# Recognizing an aromatic and charged β-sheet with a nanobody

An exposed β-sheet poses a mixed chemical problem. Aromatic rings lie beside charged side chains, and a partner has to cover the former without leaving the latter deprived of hydrogen bonds. The site considered here was such a surface on an RRM domain-containing protein from Micromonosporaceae.

Target sequence: MVAAYLRIAPLVSTAIDPLALRELIYGNVVPADRVEHVRIRADPHGTDIFAFIDTRDPKEAADILHRLITKTIASSPQLRMWRIV

Starting nanobody: QVQLVESGGGLVQAGGSLRLSCAASGSISSEYDMGWYRQAPGKQRELVAAIVADIITFYADSVKGRFTISRGNAKNTVYLQMNSLSVEDTAVYYCAAFKMRGLIYFLGVDGIDYWGQGTQVTVSS

Predicted complex (target, then binder):
């Protein structure tokens, strides 16, 4: 088990509901990713994303999370003005 | 130079509750995250619950809905509230401290930087 971390931030002053973000992310998870949990921590300047992944390979976990969030941003109108930071 | 001291273990009847505490010494509060692990007789030490970034929690499937991990305001203490205990929860419970490496938390036993000495929890039927 590892927890991978990354942060996203909006290009404009805006916010997203952490529960809505979590649901958008789960919409892009596939069973092969072995994602156990996704947790979100929002603050006024951005949002931290933690993915708990059933693997021992840190490079695999980081790649899964990065791909997952990249796809979520690309496929979600609500995240049009957000990027990985 | 970090020491972790567990307390709150003991004997409890099935269906009962216990609250474990872990106090950290040294400069652990800002650099380290914390978790609880357990080792039952004849079994390997396993993750029970972790709290990272002060408020982000993870639970093993076997304890979800029954156990709650929390961290004290000063960040040098972690708690485990254990409800609806069963005989399968009988184990030595260990406090653990660990930190992120390259945007990754290693939550397996190999990734832990500091262990407490453990506290025995015994659940009688």
């Amino acid at each position: 088990m590892v927890a991978a971390y990354l942060r996203i931030a909006p290009l404009v002053s805006t916010a997203i509901d952490p529960l809505a973000l979590r649901e958008l992310i789960y919409g892009n998870v596939v069973p092969a990713d072995r994602v156990e949990h996704v947790r979100i921590r929002a603050d006024p300047h951005g949002t931290d994303i933690f993915a708990f992944i059933d693997t021992r390979d840190p490079k695999e976990a980081a790649d899964i999370l990065h791909r997952l969030i990249t796809k979520t941003i690309a496929s979600s109108p609500q995240l049009r003005m957000w990027r990985i930071v | 130079q970090v020491q972790l001291v567990e307390s709150g273990g003991g004997l409890v009847q099935a269906g009962g509750s216990l609250r474990l505490s872990c106090a950290a010494s040294g400069s652990i509060s800002s650099e380290y995250d914390m978790g609880w692990y357990r080792q039952a007789p004849g079994k390997q030490r396993e993750l029970v619950a972790a709290i990272v970034a002060d408020i982000i929690t993870f639970y093993a499937d076997s304890v979800k809905g029954r156990f709650t991990i929390s961290r004290g305001n000063a960040k040098n203490t972690v708690y485990l509230q254990m409800n609806s205990l069963s005989v399968e929860d009988t184990a030595v419970y260990y406090c653990a401290a660990f930190k992120m490496r390259g945007l990754i938390y290693f939550l397996g036993v190999d990734g832990i930087d500091y262990w407490g000495q453990g506290t025995q929890v015994t659940v009688s039927s």

All structures and changes in binding were computed, not measured. Each step made one or two replacements in the running best, initially the starting nanobody. Numbering is sequential along each chain and follows no antibody convention.

At the start, the binder's CDR2 loop lay across target His37, Arg39, Arg41, Phe50 and Phe52. Its CDR3 loop paired, backbone to backbone, with the target segment from Met1 to Tyr5.

## 1. Thr57Phe

Thr57 in CDR2 made a backbone hydrogen bond to target Arg39. Phenylalanine here was predicted to weaken binding greatly, and the replacement was dropped. The variant could not be placed reliably on the target, perhaps because a bulky ring disturbed the seating of the loop.

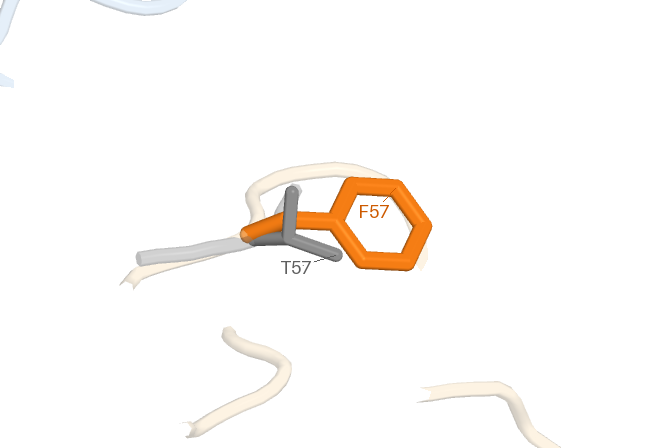
Thr57Phe is laid onto the earlier pose, with the old side chain gray and the new one orange; target residues, blue in close-ups, are too distant to appear. Here and below, any dashes link polar atoms that lie close in one sampled model; only those that persist from model to model count as bonds in the text.

## 2. Leu103Trp and Leu107Asp

These CDR3 leucines each combined backbone pairing with packing, Leu103 against target Tyr5 and Leu107 against target Met1. Leu107 also touched target Phe52. The variant was a far poorer predicted binder and had no dependable pose. Either added bulk at 103 or a charge in the nonpolar surroundings of 107 could have been responsible.

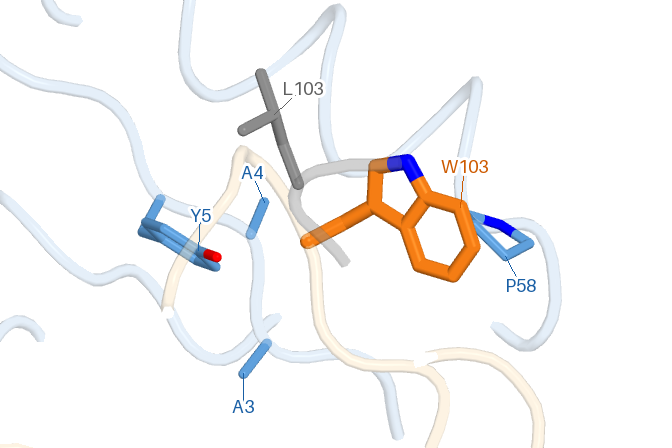
Leu103Trp is shown with target Ala3, Ala4, Tyr5 and Pro58.

## 3. Ala53Tyr and Leu107Phe

Ala53 in CDR2 touched target Phe50 and bonded through its backbone to target Arg41, while Leu107 lay against target Met1 and Phe52. Predicted binding hardly changed, so the running best stood.

Tyr53 still met Phe50, and Phe107 extended its contacts to target Val2 and Ala3. Both positions lost their backbone hydrogen bonds, however, and binder Val52, Ile55 and Lys64 lost packing. The gains and losses may have cancelled.

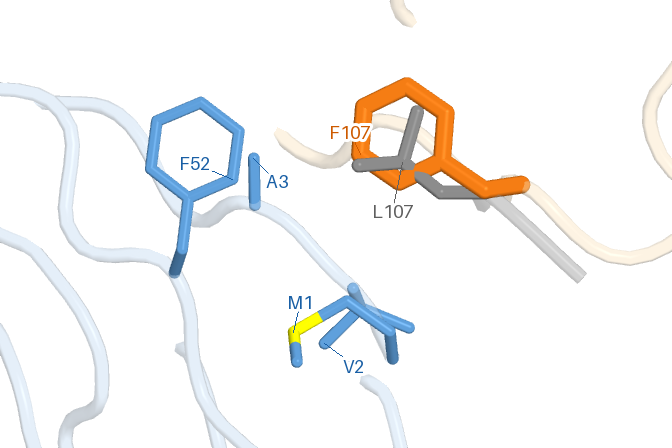
Leu107Phe is shown with target Met1, Val2, Ala3 and Phe52.

## 4. Ile104Met and Phe106Asn

Both CDR3 residues rested against target Val2 and Pro58, and Ile104 also reached Ala4. Replacing them left predicted binding about level, and the pair was not kept.

Met104 additionally reached target Ala62, whereas Asn106 only grazed target Met1 and Val2. Binder Leu47 gained contact with Met1, and binder Tyr105 left target Phe50. This step alone could not distinguish two neutral replacements from two opposing ones.

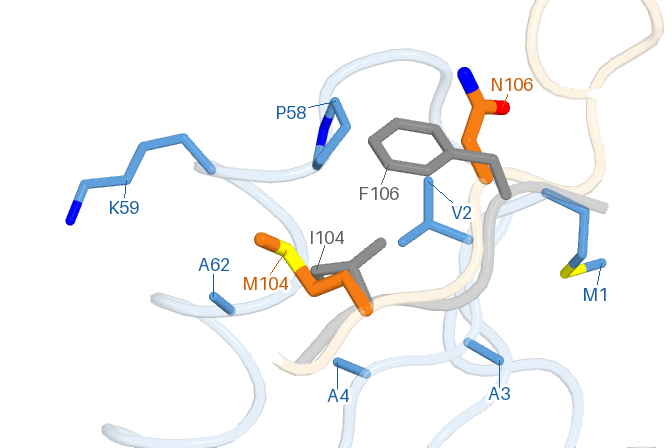
Ile104Met and Phe106Asn appear with target Met1, Val2, Ala4, Pro58 and Ala62.

## 5. Ala53Asp and Met100Glu

Ala53 sat by target Arg41 and Phe50, and Met100 in CDR3 leaned on target Tyr5. The two acids were predicted to diminish binding sharply, and no trustworthy complex emerged. Although Arg41 offered a countercharge, stripping water from a carboxylate beside either aromatic ring may have cost too much.

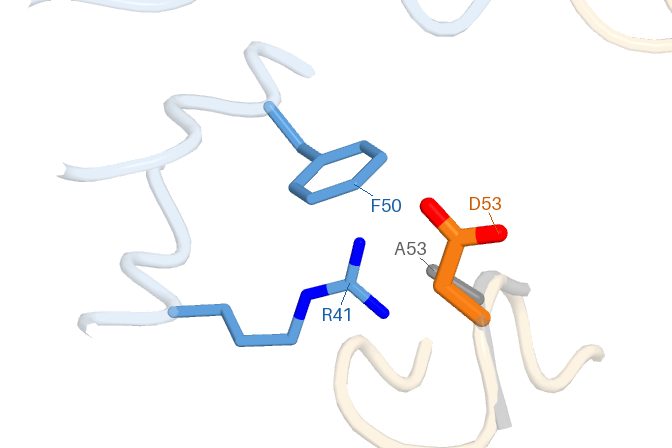
Ala53Asp is laid onto the earlier pose beside target Arg41 and Phe50.

## 6. Tyr105His

Tyr105 in CDR3 paired with the backbone of target Ala3 and packed against Ala3 and Phe50. Histidine made a much poorer predicted binder, whose placement was uncertain. Its smaller, more polar ring probably covered this hydrophobic patch less well.

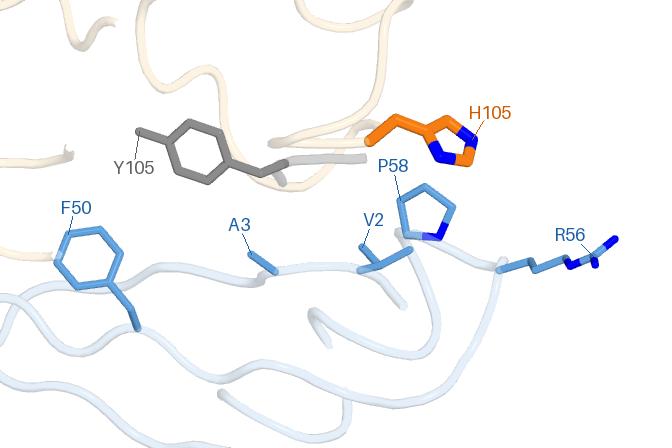
Tyr105His is shown with target Val2, Ala3, Phe50, Arg56 and Pro58.

## 7. Phe58Leu and Leu107Tyr

Phe58 in CDR2 and Leu107 in CDR3 both contacted target Met1 and Phe52, with Phe58 also touching His37. Together the replacements were predicted to weaken binding severely. Without a reliable structure, the loss of a ring at 58 and the arrival of a phenol at 107 remained equally plausible causes.

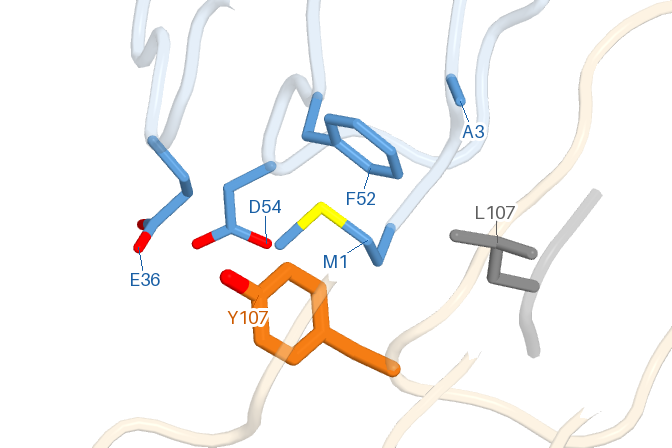
Leu107Tyr is laid onto the earlier pose near target Met1, Ala3, Glu36, Phe52 and Asp54.

## 8. Leu107Met

Here Leu107, which bonded to target Met1 and packed against Met1 and Phe52, was replaced alone. The result was a far poorer predicted binder with no settled pose, and the starting nanobody remained the running best. Hydrophobicity alone seemed insufficient. Flexible methionine may have filled the space less well than leucine or the phenylalanine tolerated in step 3.

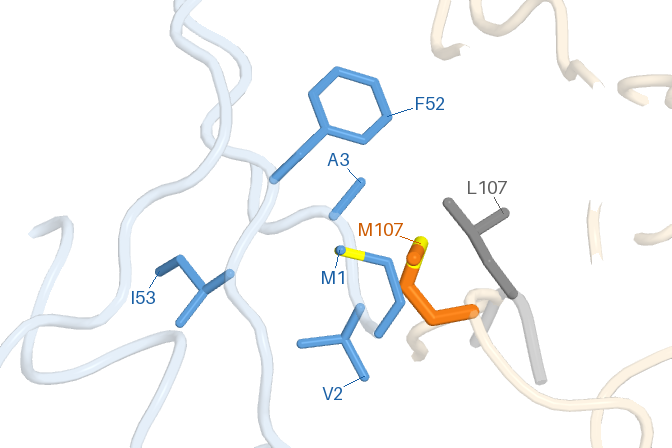
Leu107Met is laid onto the earlier pose near target Met1, Val2, Ala3 and Phe52.

## 9. Phe106Asn

Phe106 lay against target Val2 and Pro58. Asparagine on its own was predicted to boost binding greatly, and this variant became the running best.

Asn106 only brushed target Met1, against which the binder's framework residue Leu47 now packed. These contacts do not fully explain the gain, though removing the ring may have let the nanobody settle more favorably. By comparison, Ile104Met appears to have cancelled this benefit in step 4.

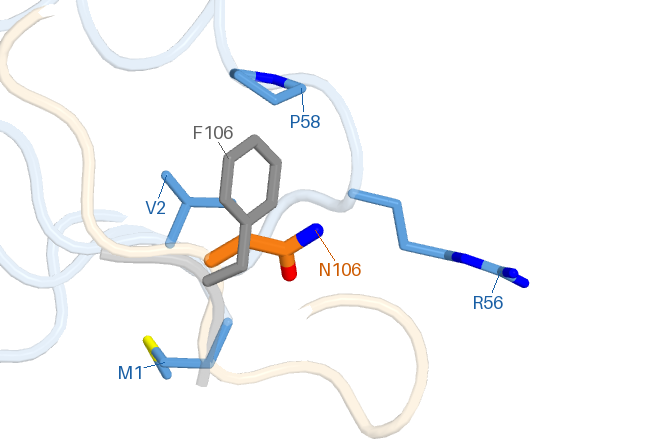
Phe106Asn is shown with target Met1, Val2, Arg56 and Pro58.

## 10. Phe58Tyr and Tyr105Trp

Phe58 touched target Met1, His37 and Phe52, while Tyr105 covered target Ala3 and Phe50. The variant was a better predicted binder, and both replacements were carried forward.

Tyr58 kept its packing and added a hydrogen bond to target Glu36. Trp105 preserved the old contacts and also reached target Tyr5. Either addition may have outweighed the loss of binder Val52's contact with Phe50 and binder Lys64's hydrogen bond to His37, but neither replacement was tested alone.

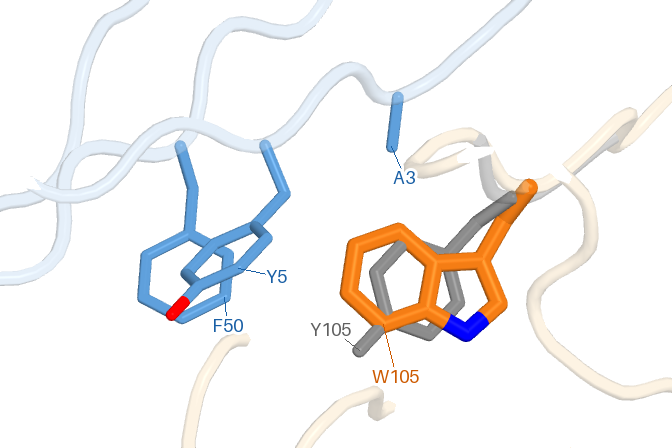
Tyr105Trp is shown with target Ala3, Tyr5 and Phe50.

## 11. Ile104Thr

In the running best, Ile104 sat between target Val2 and Ala4 on the strand and Pro58 and Ala62 on the helix. Threonine was predicted to strengthen binding and was retained. It touched the same residues, so the contacts leave the gain unexplained. A smaller β-branched side chain may have fitted more easily while favoring an extended backbone, consistent with methionine's apparent cost.

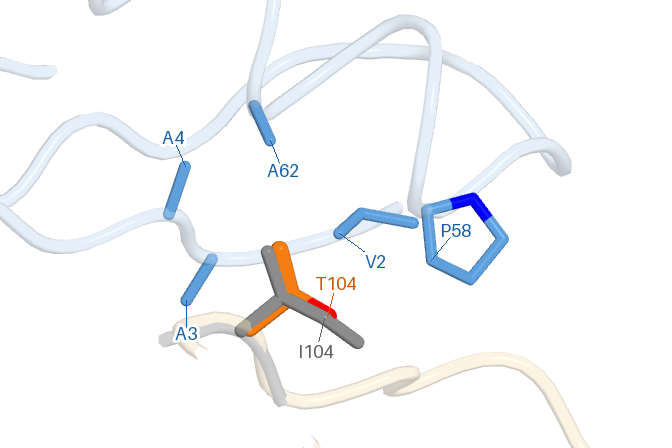
Ile104Thr is shown with target Val2, Ala4, Pro58 and Ala62.

## 12. Ile55Arg and Thr57Ala

In CDR2, Ile55 lay along target Arg41, and Thr57 was hydrogen-bonded to target Arg39. Predicted binding was essentially unchanged, and neither replacement was adopted. Ala57 bonded to Arg39 through its backbone, suggesting that the hydroxyl was dispensable. Arg55 brought a like charge near Arg41, possibly softened by solvent exposure.

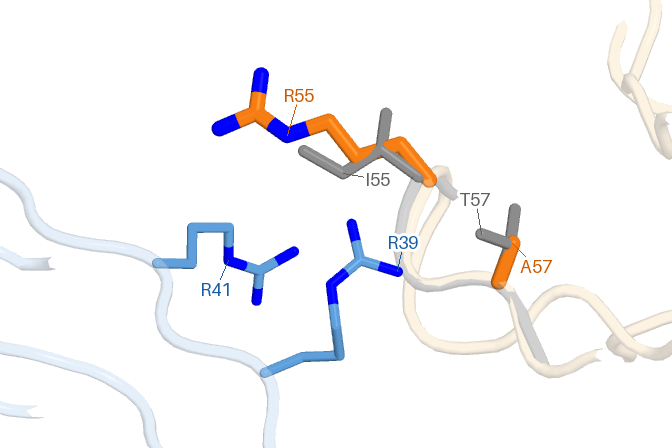
Thr57Ala and Ile55Arg appear with target Arg39 and Arg41.

## 13. Ala53Ser and Leu103Thr

Ala53 met target Arg41 and Phe50, and Leu103 lay against target Tyr5. The variant was neither a better nor a poorer predicted binder, so the running best stood. Ser53 added a hydrogen bond to Arg41, while Thr103 kept the backbone pairing with Tyr5 but lost the packing. The effects may have been small or compensating.

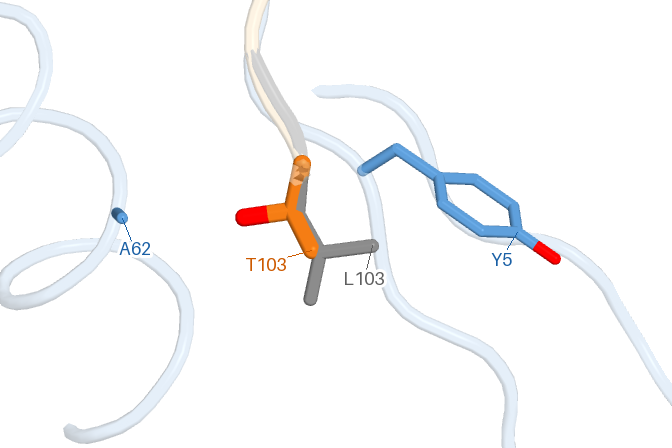
Leu103Thr is shown with target Tyr5 and Ala62.

## 14. Ile56Arg and Tyr58Ala

Ile56 in CDR2 rested on target Arg39, Phe50 and Phe52, and Tyr58 engaged target Met1, Glu36, His37 and Phe52. These replacements were predicted to diminish binding greatly.

The new arginine bonded to the backbone of target Ile40 but approached the positive charge of Arg41, which lost its bond to binder Ala53. Ala58 retained only Phe52, and binder Leu47 left Met1. Charge repulsion and lost aromatic coverage could both have contributed.

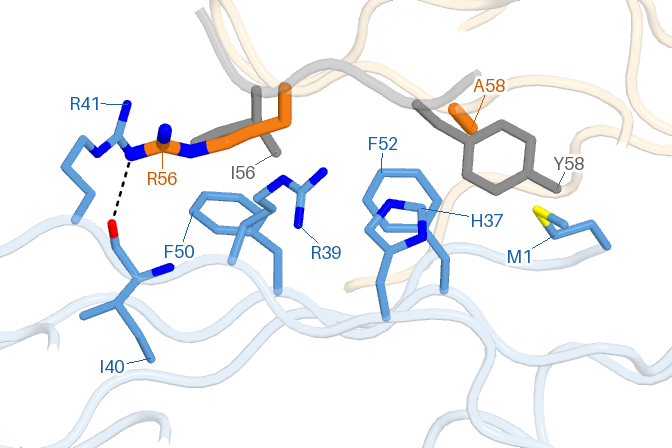
Ile56Arg and Tyr58Ala appear with target Met1, His37, Arg39, Ile40, Arg41, Phe50 and Phe52.

## 15. Met100Leu

By this stage Met100 made only glancing contact with target Tyr5. Leucine had no appreciable effect on predicted binding and was not kept. It found no lasting partner on the target, as would be expected of a peripheral position.

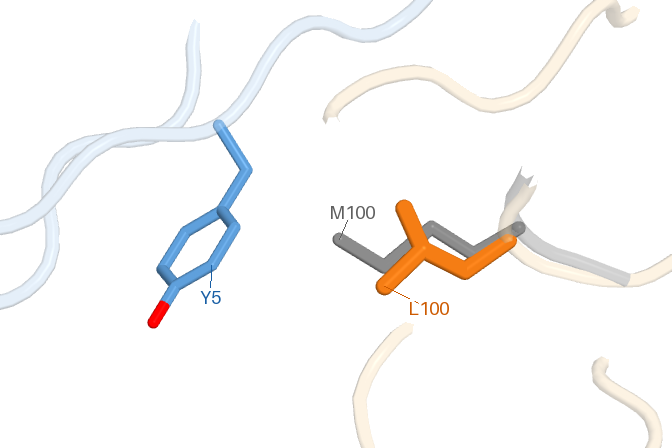
Met100Leu is shown with target Tyr5.

## 16. Ile56Trp

Ile56, seated among target Arg39, Phe50 and Phe52, was now replaced alone. Tryptophan gave a poorer predicted binder. It kept those neighbors and added target Ile40, and binder Val52 reached target Phe52, but binder Ala53 lost its backbone bond to target Arg41. The large indole may have gained contact by displacing the loop.

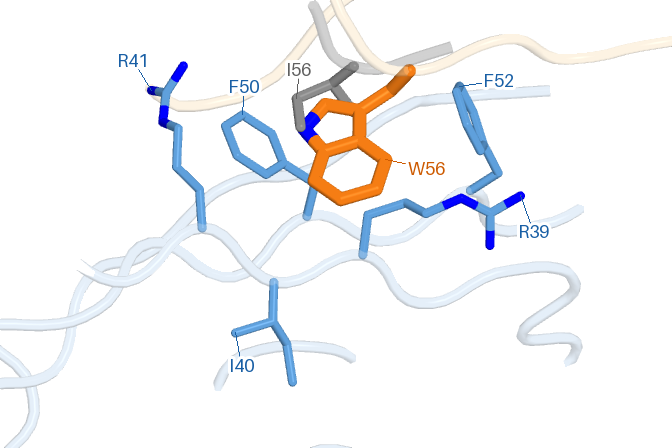
Ile56Trp is shown with target Arg39, Ile40, Arg41, Phe50 and Phe52.

## 17. Met100Arg and Trp105Met

Met100 scarcely reached target Tyr5, whereas Trp105 spanned target Ala3, Tyr5 and Phe50. The pair was predicted to weaken binding markedly.

Arg100 made no stable contact. Met105 kept its backbone bond and packing at Ala3 but lost both aromatic partners, and a new backbone bond from binder Gly108 to target Met1 did not compensate. Loss of the indole was the likelier cause, although an effect of the arginine could not be excluded.

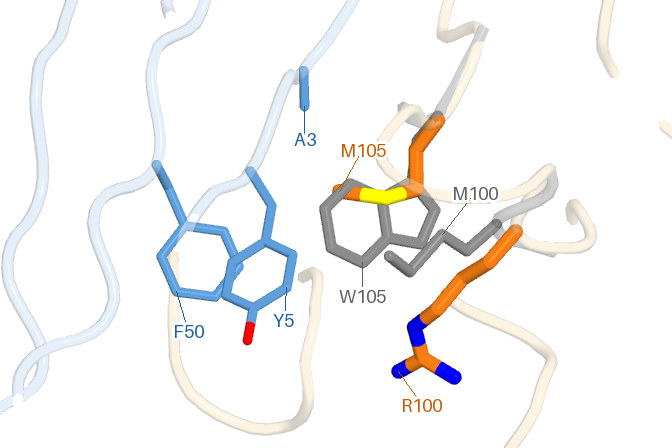
Trp105Met and Met100Arg appear with target Ala3, Tyr5 and Phe50.

## 18. Ile56Met and Asn106Glu

Ile56 contacted target Arg39, Phe50 and Phe52, and Asn106 by now rested against target Pro58. This variant was a poorer predicted binder and was set aside.

Both new residues kept those contacts, and Met56 added target Ala51. Binder Val52 and Ile55 gained packing, but binder Leu47 left target Met1 and binder Tyr58 lost its bond to target Glu36. The pattern suggests a shift in seating that either replacement could have caused.

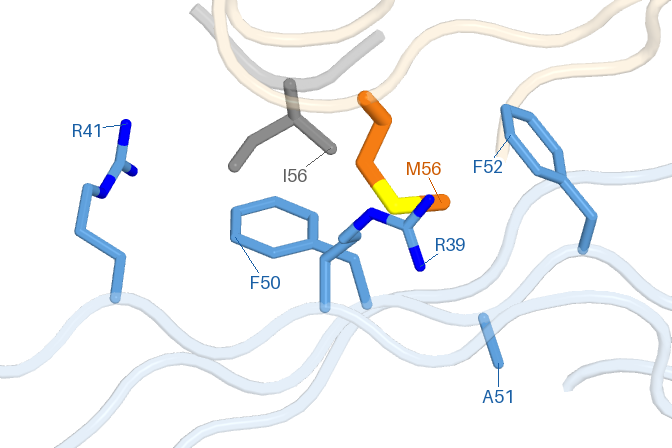
Ile56Met is shown with target Arg39, Arg41, Phe50, Ala51 and Phe52.

## What the target asks of a binder

The best design overall came from step 11. Carrying Phe58Tyr, Ile104Thr, Tyr105Trp and Phe106Asn, it was a far better predicted binder than the start, and its interface was modelled with confidence.

Final nanobody: QVQLVESGGGLVQAGGSLRLSCAASGSISSEYDMGWYRQAPGKQRELVAAIVADIITYYADSVKGRFTISRGNAKNTVYLQMNSLSVEDTAVYYCAAFKMRGLTWNLGVDGIDYWGQGTQVTVSS

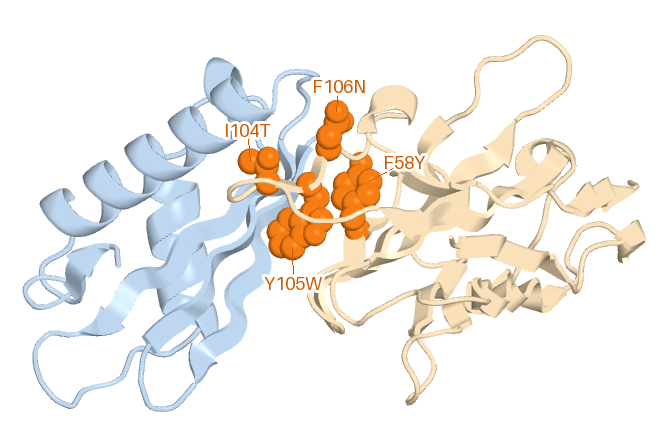
The final complex is shown with the target pale blue, the binder pale orange and the side chains that differ from the start as orange spheres.

In CDR3, the predictions favor backbone pairing of binder positions 103, 105 and 107 with target Tyr5, Ala3 and Met1. They favor a large aromatic ring at 105 to cover target Ala3, Tyr5 and Phe50, and leucine at 107 against target Met1 and Phe52. At the intervening positions, which face target Pro58, modest polar residues did better than larger hydrophobic ones: threonine at 104 and asparagine at 106.

In CDR2, they favor isoleucine at 56 over the target's two phenylalanines and an aromatic residue at 58, where tyrosine can also reach target Glu36. The loop's hydrogen bonds to target Arg39 and Arg41 appear worth preserving, while binder positions 55 and 100 seem more permissive.

The predictions disfavor phenylalanine at 57, tryptophan at 56, histidine at 105 and methionine at 104 or 107. New charges beside the hydrophobic patch are also suspect, although they were tested only in pairs of replacements. Extra packing is best avoided where it costs an established hydrogen bond.